The target is coenzyme PQQ synthesis protein D (PqqD) from Lachnospiraceae.

Target sequence: MDKSTRIHLTKKLEVAELDGDKAMIDFETGKYFLLKGAANEIWDIIQEDTKVEDIVLNLRAQYDVSEDECLGATISFLENLKKLGFIEAK

Starting minibinder sequence: RRRRRRGRLGVYLIINDDFDPNQPPEEVNIEENIEIDDEDLSDEEIEDIYDKLRRGYEIFWRRYRLRQ

Every structure and effect described here comes from comparing computed predictions, not from measurement.

Q: Is predicted binding better after the binder replacements I15V/F60V, or not?

A: Not. It's worse, so the starting design remains our reference. On the binder's helix, F60 lies across target E14, V15, A16, A23, M24, I25, F27 and Y32, whereas valine reaches only I25 and Y32. Binder strand position 15 touches target F33 either way, making the missing ring the likelier cause.

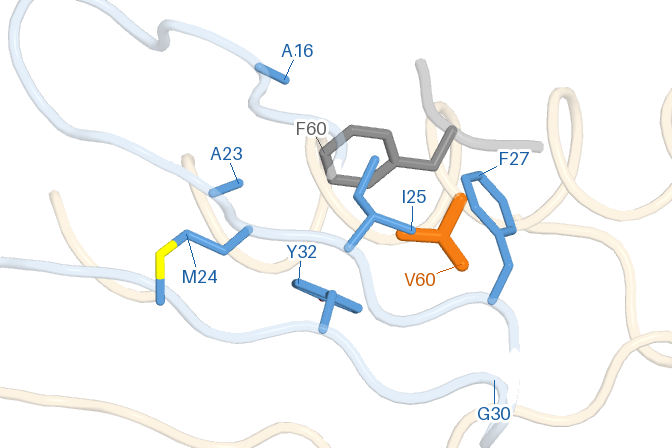
F60V near target A23, I25, F27 and Y32, with the old side chain gray, the new one orange and target residues blue. The close-ups each come from a single predicted structure, whose polar contacts are dashed; the text goes by what most predictions agree on, which may be fewer bonds.

Q: Would R8D/F60R be a gain or a loss for modelled binding?

A: A large loss. Binder loop position 8 only grazes target Y63 with either residue. Arginine at 60 keeps just target I25, and its charge probably suits this mostly nonpolar patch poorly.

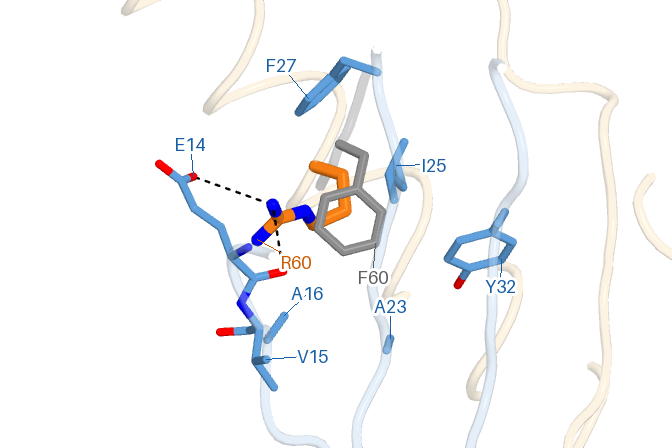
F60R beside target E14, A16, I25, F27 and Y32.

Q: Tell me whether the R8V/I15L variant gains or loses predicted affinity.

A: Neither; it is about unchanged, and the reference stays. Valine at 8 makes no lasting contact. Leucine at 15 keeps target F33 and adds K31, suggesting that this position tolerates a change of shape.

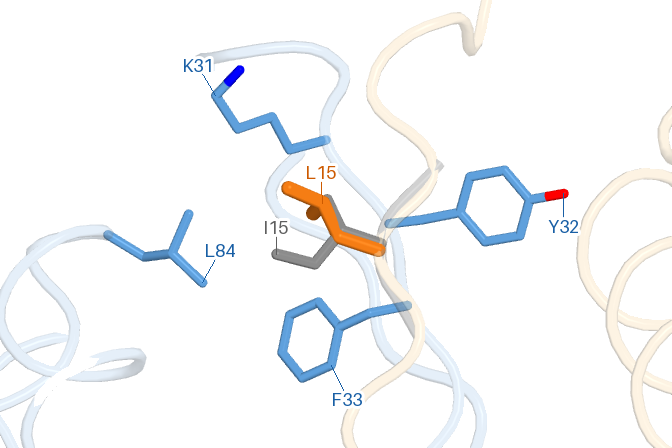
I15L with target K31, Y32, F33 and L84.

Q: Could you say whether, after D48R/F60L, the binder is expected to attach better?

A: No, it is expected to attach less well. Replacing helix residue D48 removes a like charge near target D21, but also a salt bridge to target K36. Leucine at 60 covers much of the old patch yet misses the target's aromatic F27 and Y32. Either replacement could be responsible.

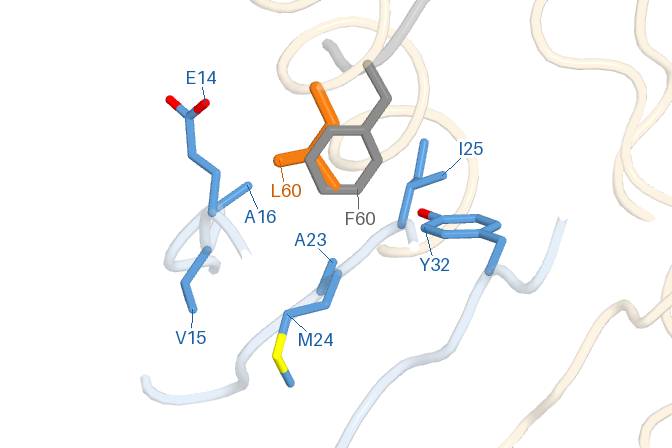
F60L among target E14, A16, A23, I25 and Y32.

Q: Is computed binding better after D38V/G56I, or not?

A: Better, yes, and this variant becomes the reference. Helix residue G56 offers only a backbone hydrogen bond to target Y32. Isoleucine gives that up but nestles against target L18, A23, Y32 and L34, while binder D18, F19 and Y57 also gain contacts with Y32. Loop position 38 has no steady partner before or after, so filling the hydrophobic gap probably explains the gain.

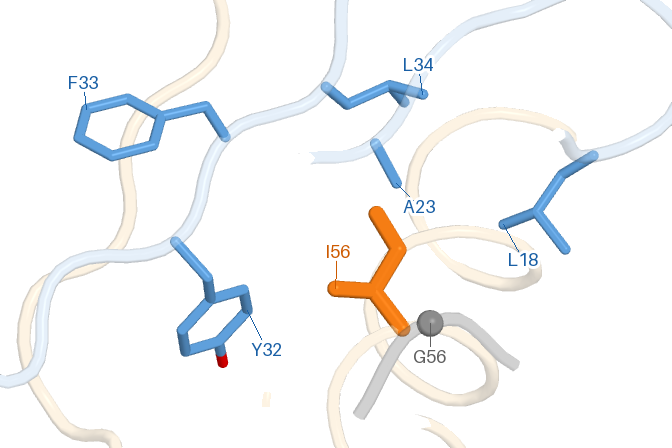
G56I facing target L18, A23, Y32 and L34.

Q: Would D17H/F19Y be a gain or a loss for predicted binding?

A: A large loss. In the loop after the binder's strand, histidine at 17 still touches target K31 but lacks aspartate's salt bridge. Tyrosine at 19 keeps phenylalanine's contacts with target I25, F27, G30 and Y32. The lost charge pair is a plausible cause, though the added hydroxyl may also cost something.

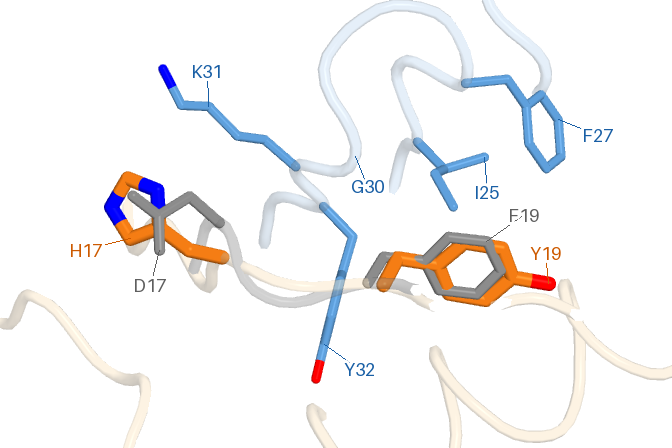
D17H/F19Y with target I25, F27, G30, K31 and Y32.

Q: Tell me whether L9R/N16F gains or loses modelled affinity.

A: It loses a great deal. Binder loop residue L9 rests on target Y63, V65 and C70, and arginine abandons that largely nonpolar surface. Phenylalanine at strand position 16 keeps the backbone pairing with target Y32 but loses asparagine's additional hydrogen bond. Both replacements may contribute.

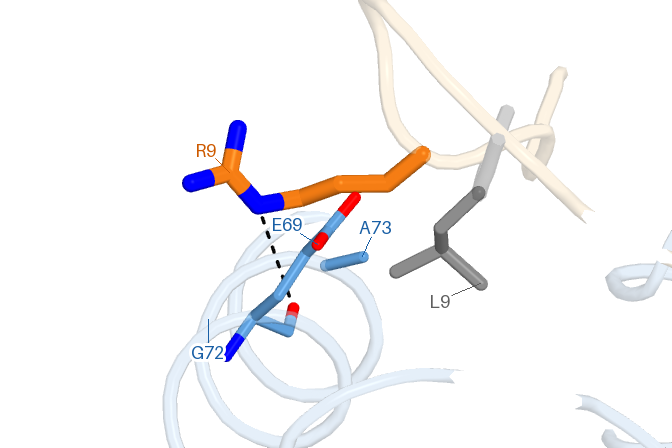
L9R near target E69, G72 and A73, with the old binder laid onto the new pose.

Q: Could you say whether R6K/L13V is predicted to make the binder attach better?

A: No, less well. Binder loop position 6 loses only a glancing touch on target Q62. Valine at strand position 13 keeps target F33 and F77 and adds L35, so the contacts offer no clear explanation; perhaps leucine fills the space better.

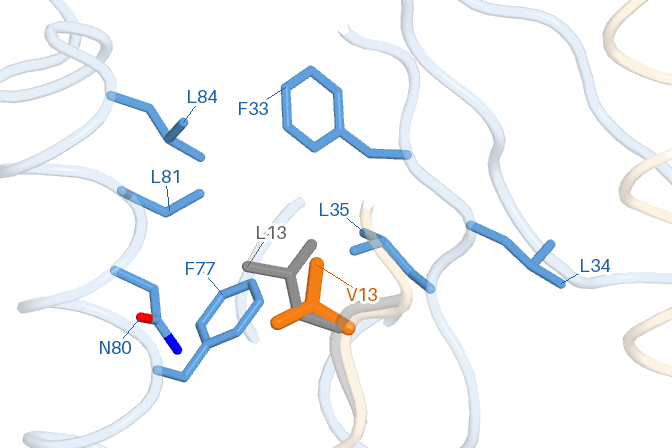
L13V among target F33, L35, F77 and N80.

Q: Is modelled binding better after Y12R/N16F, or not?

A: Not. It's far worse. Arginine at strand position 12 keeps the backbone bond and packing with target K36, but brings a positive charge beside that lysine, which may be unfavorable. N16F again removes a hydrogen bond to target Y32, so the blame cannot be assigned to either alone.

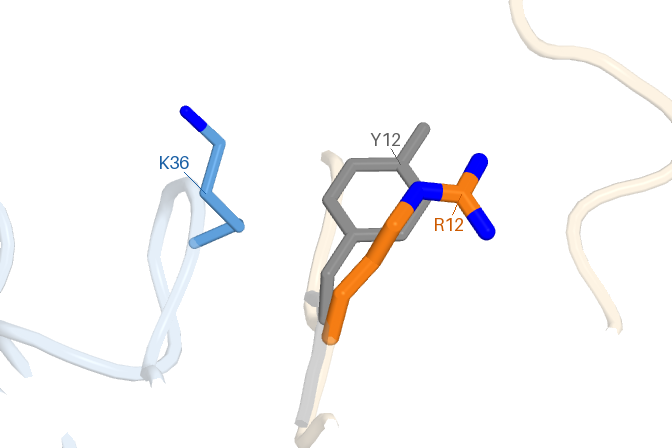
Y12R beside target K36.

Q: Would R6W/R67A be a gain or a loss for computed binding?

A: A large loss. Tryptophan at 6 spreads over target A38, Y63, V65, E69 and C70, but binder L9 loses its hold on that same surface. On the helix, alanine at 67 gives up a salt bridge to target E14. New contacts may be worth little when they displace existing ones.

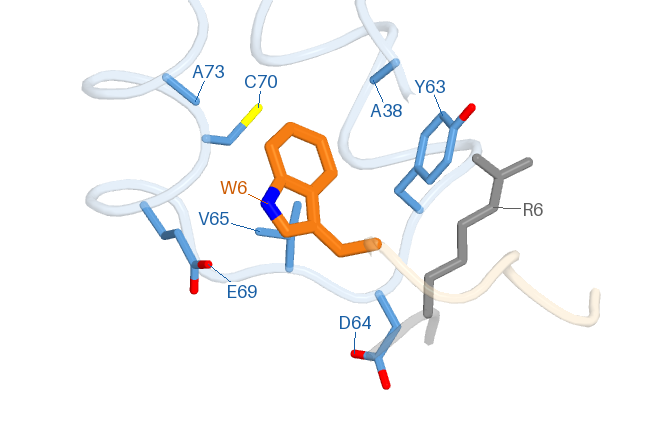
R6W near target A38, Y63, V65, E69 and C70, with the old binder laid onto the new pose.

Q: Tell me whether the R6T/L13F variant gains or loses predicted affinity.

A: It loses affinity. Threonine at 6 has no lasting partner. Phenylalanine at 13 keeps target F33 and F77 and extends to L35, N80 and L84. Those added contacts don't explain a loss, though the ring may be too bulky to sit comfortably.

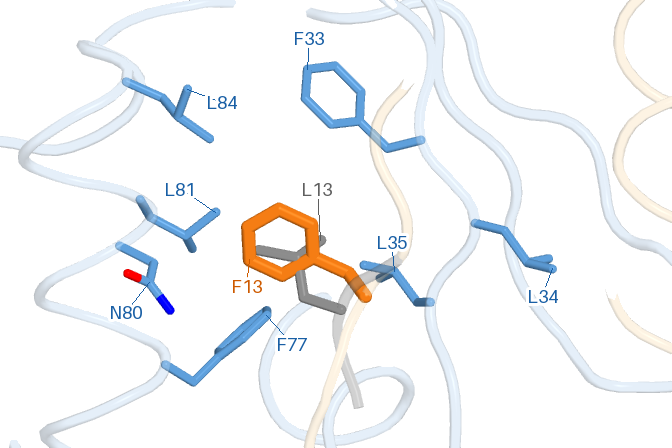
L13F among target F33, L35, F77, N80 and L84.

Q: Could you say whether, after L13N/R55M, the modelled binder attaches better?

A: No, it attaches less well. Asparagine at 13 hydrogen-bonds to target N80 but leaves F33, placing a polar group in hydrophobic surroundings. Methionine at helix position 55 still touches target L18 but cannot keep the salt bridge to target D19. Either trade could hurt.

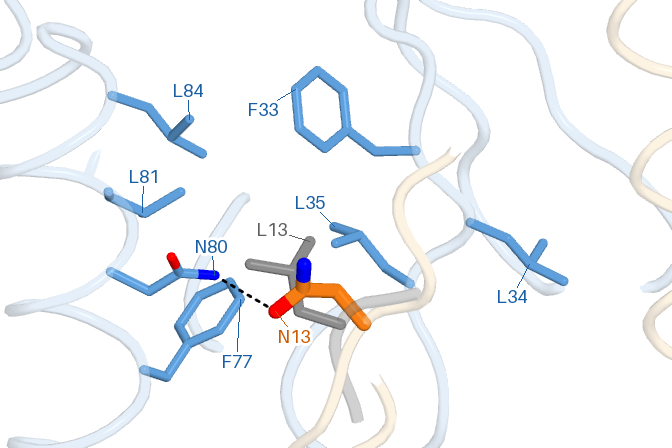
L13N with target F33, L35, F77 and N80.

Q: Is predicted binding better after N16F/N33R, or not?

A: Not. It's worse. Binder loop position 33 makes no steady contact in either form, which points toward N16F. The ring keeps the backbone bond and packing with target Y32, but loses the extra hydrogen bond and may fit less neatly than a compact amide.

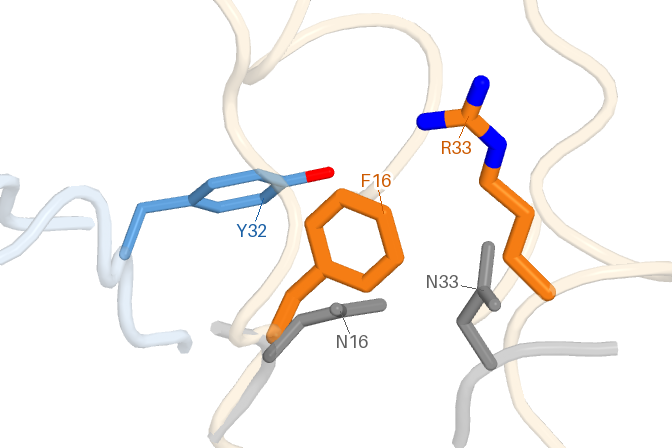
N16F/N33R shown with target Y32.

Q: Would I56G/F60L be a gain or a loss for modelled binding?

A: A loss. Returning to glycine at 56 leaves only faint contact where isoleucine fills the gap around target L18, A23 and Y32. Leucine at 60 lets go of target V15 and F27. Both probably thin the helix's hydrophobic footprint.

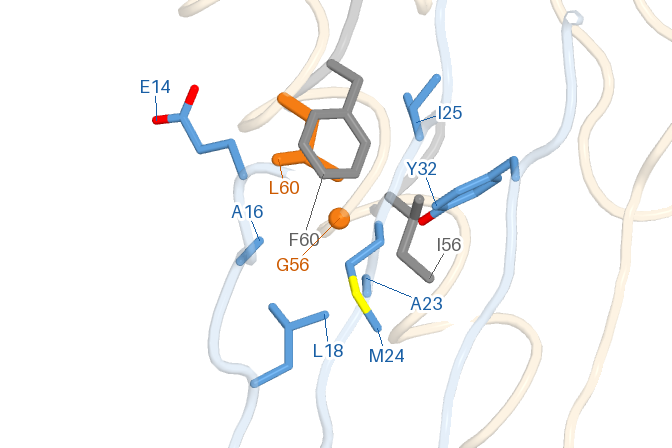
I56G/F60L facing target A16, L18, A23, I25 and Y32.

Q: Tell me whether L9F/F60T gains or loses computed affinity.

A: It loses affinity. Phenylalanine at 9 keeps leucine's partners and adds target A38, E69 and A73. Threonine at 60, however, holds only target I25 and F27, and binder F19 loses its packing on both and its backbone bond to target G30. These losses may mask any benefit at position 9.

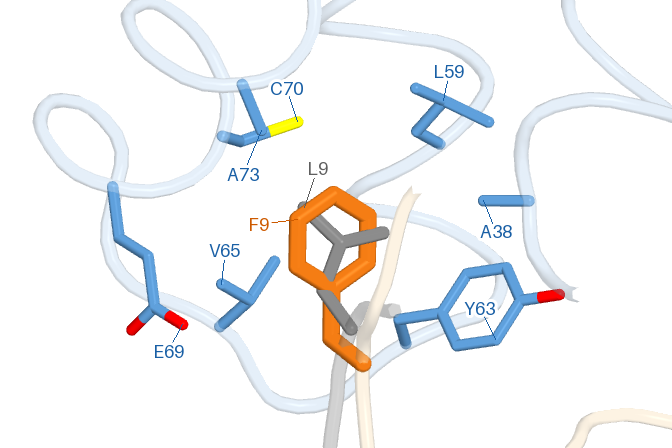
L9F among target A38, Y63, V65, E69, C70 and A73.

Q: Could you say whether, after I15Q/D18G, the binder is expected to attach better?

A: Yes, it is, and this variant becomes the reference. Glutamine at 15 still lies against target F33, while glycine at loop position 18 gives up a hydrogen bond to target Y32. The contacts don't account for the gain. Glycine may ease the turn, or glutamine may suit the interface's edge, but neither is tested alone.

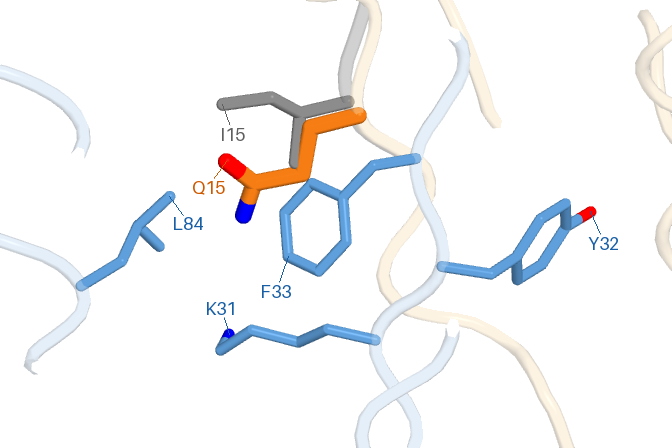
I15Q beside target K31, Y32, F33 and L84.

Q: Is computed binding better after N16H/E39G, or not?

A: Not. It's worse. Histidine at 16 preserves the packing and both hydrogen bonds with target Y32, and binder loop position 39 has no steady contact either way. The cause is unclear, although hydrogen bonding alone may not make up for a larger side chain at 16.

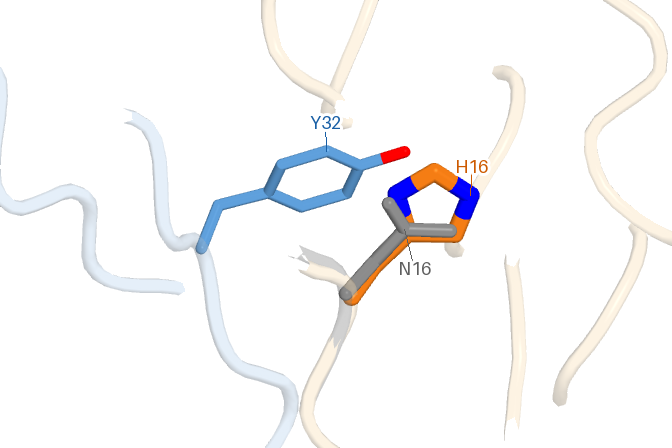
N16H beside target Y32.

The best design by prediction carries I15Q/D18G/D38V/G56I, and its interface is modelled with confidence.

Final sequence: RRRRRRGRLGVYLIQNDGFDPNQPPEEVNIEENIEIDVEDLSDEEIEDIYDKLRRIYEIFWRRYRLRQ

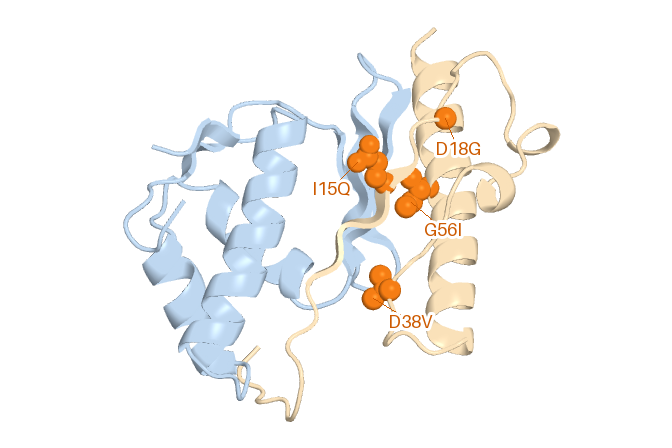
The final complex, with the target pale blue, the binder pale orange and side chains that differ from the start as orange spheres.

What, then, does this target want? The predictions favor a binder strand that pairs its backbone with target Y32, L34 and K36, carrying a medium-sized hydrophobic leucine at 13 and a compact, polar asparagine at 16; position 15 is more permissive. In the flanking loops, they favor hydrophobic residues at 9 and 19. On the helix, they favor isoleucine at 56, between target L18, A23, Y32 and L34, and phenylalanine at 60, across the patch around target A23, I25 and F27. Complementary charges surround this core: binder D17, D48, R55 and R67 meet target K31, K36, D19 and E14, respectively.

The predictions argue against shrinking or charging position 60, emptying 56, resizing 13 or making it polar, placing a ring at 16, putting arginine at 9 or 12, and breaking those salt bridges. Because the replacements come in pairs, each single-position preference remains an inference.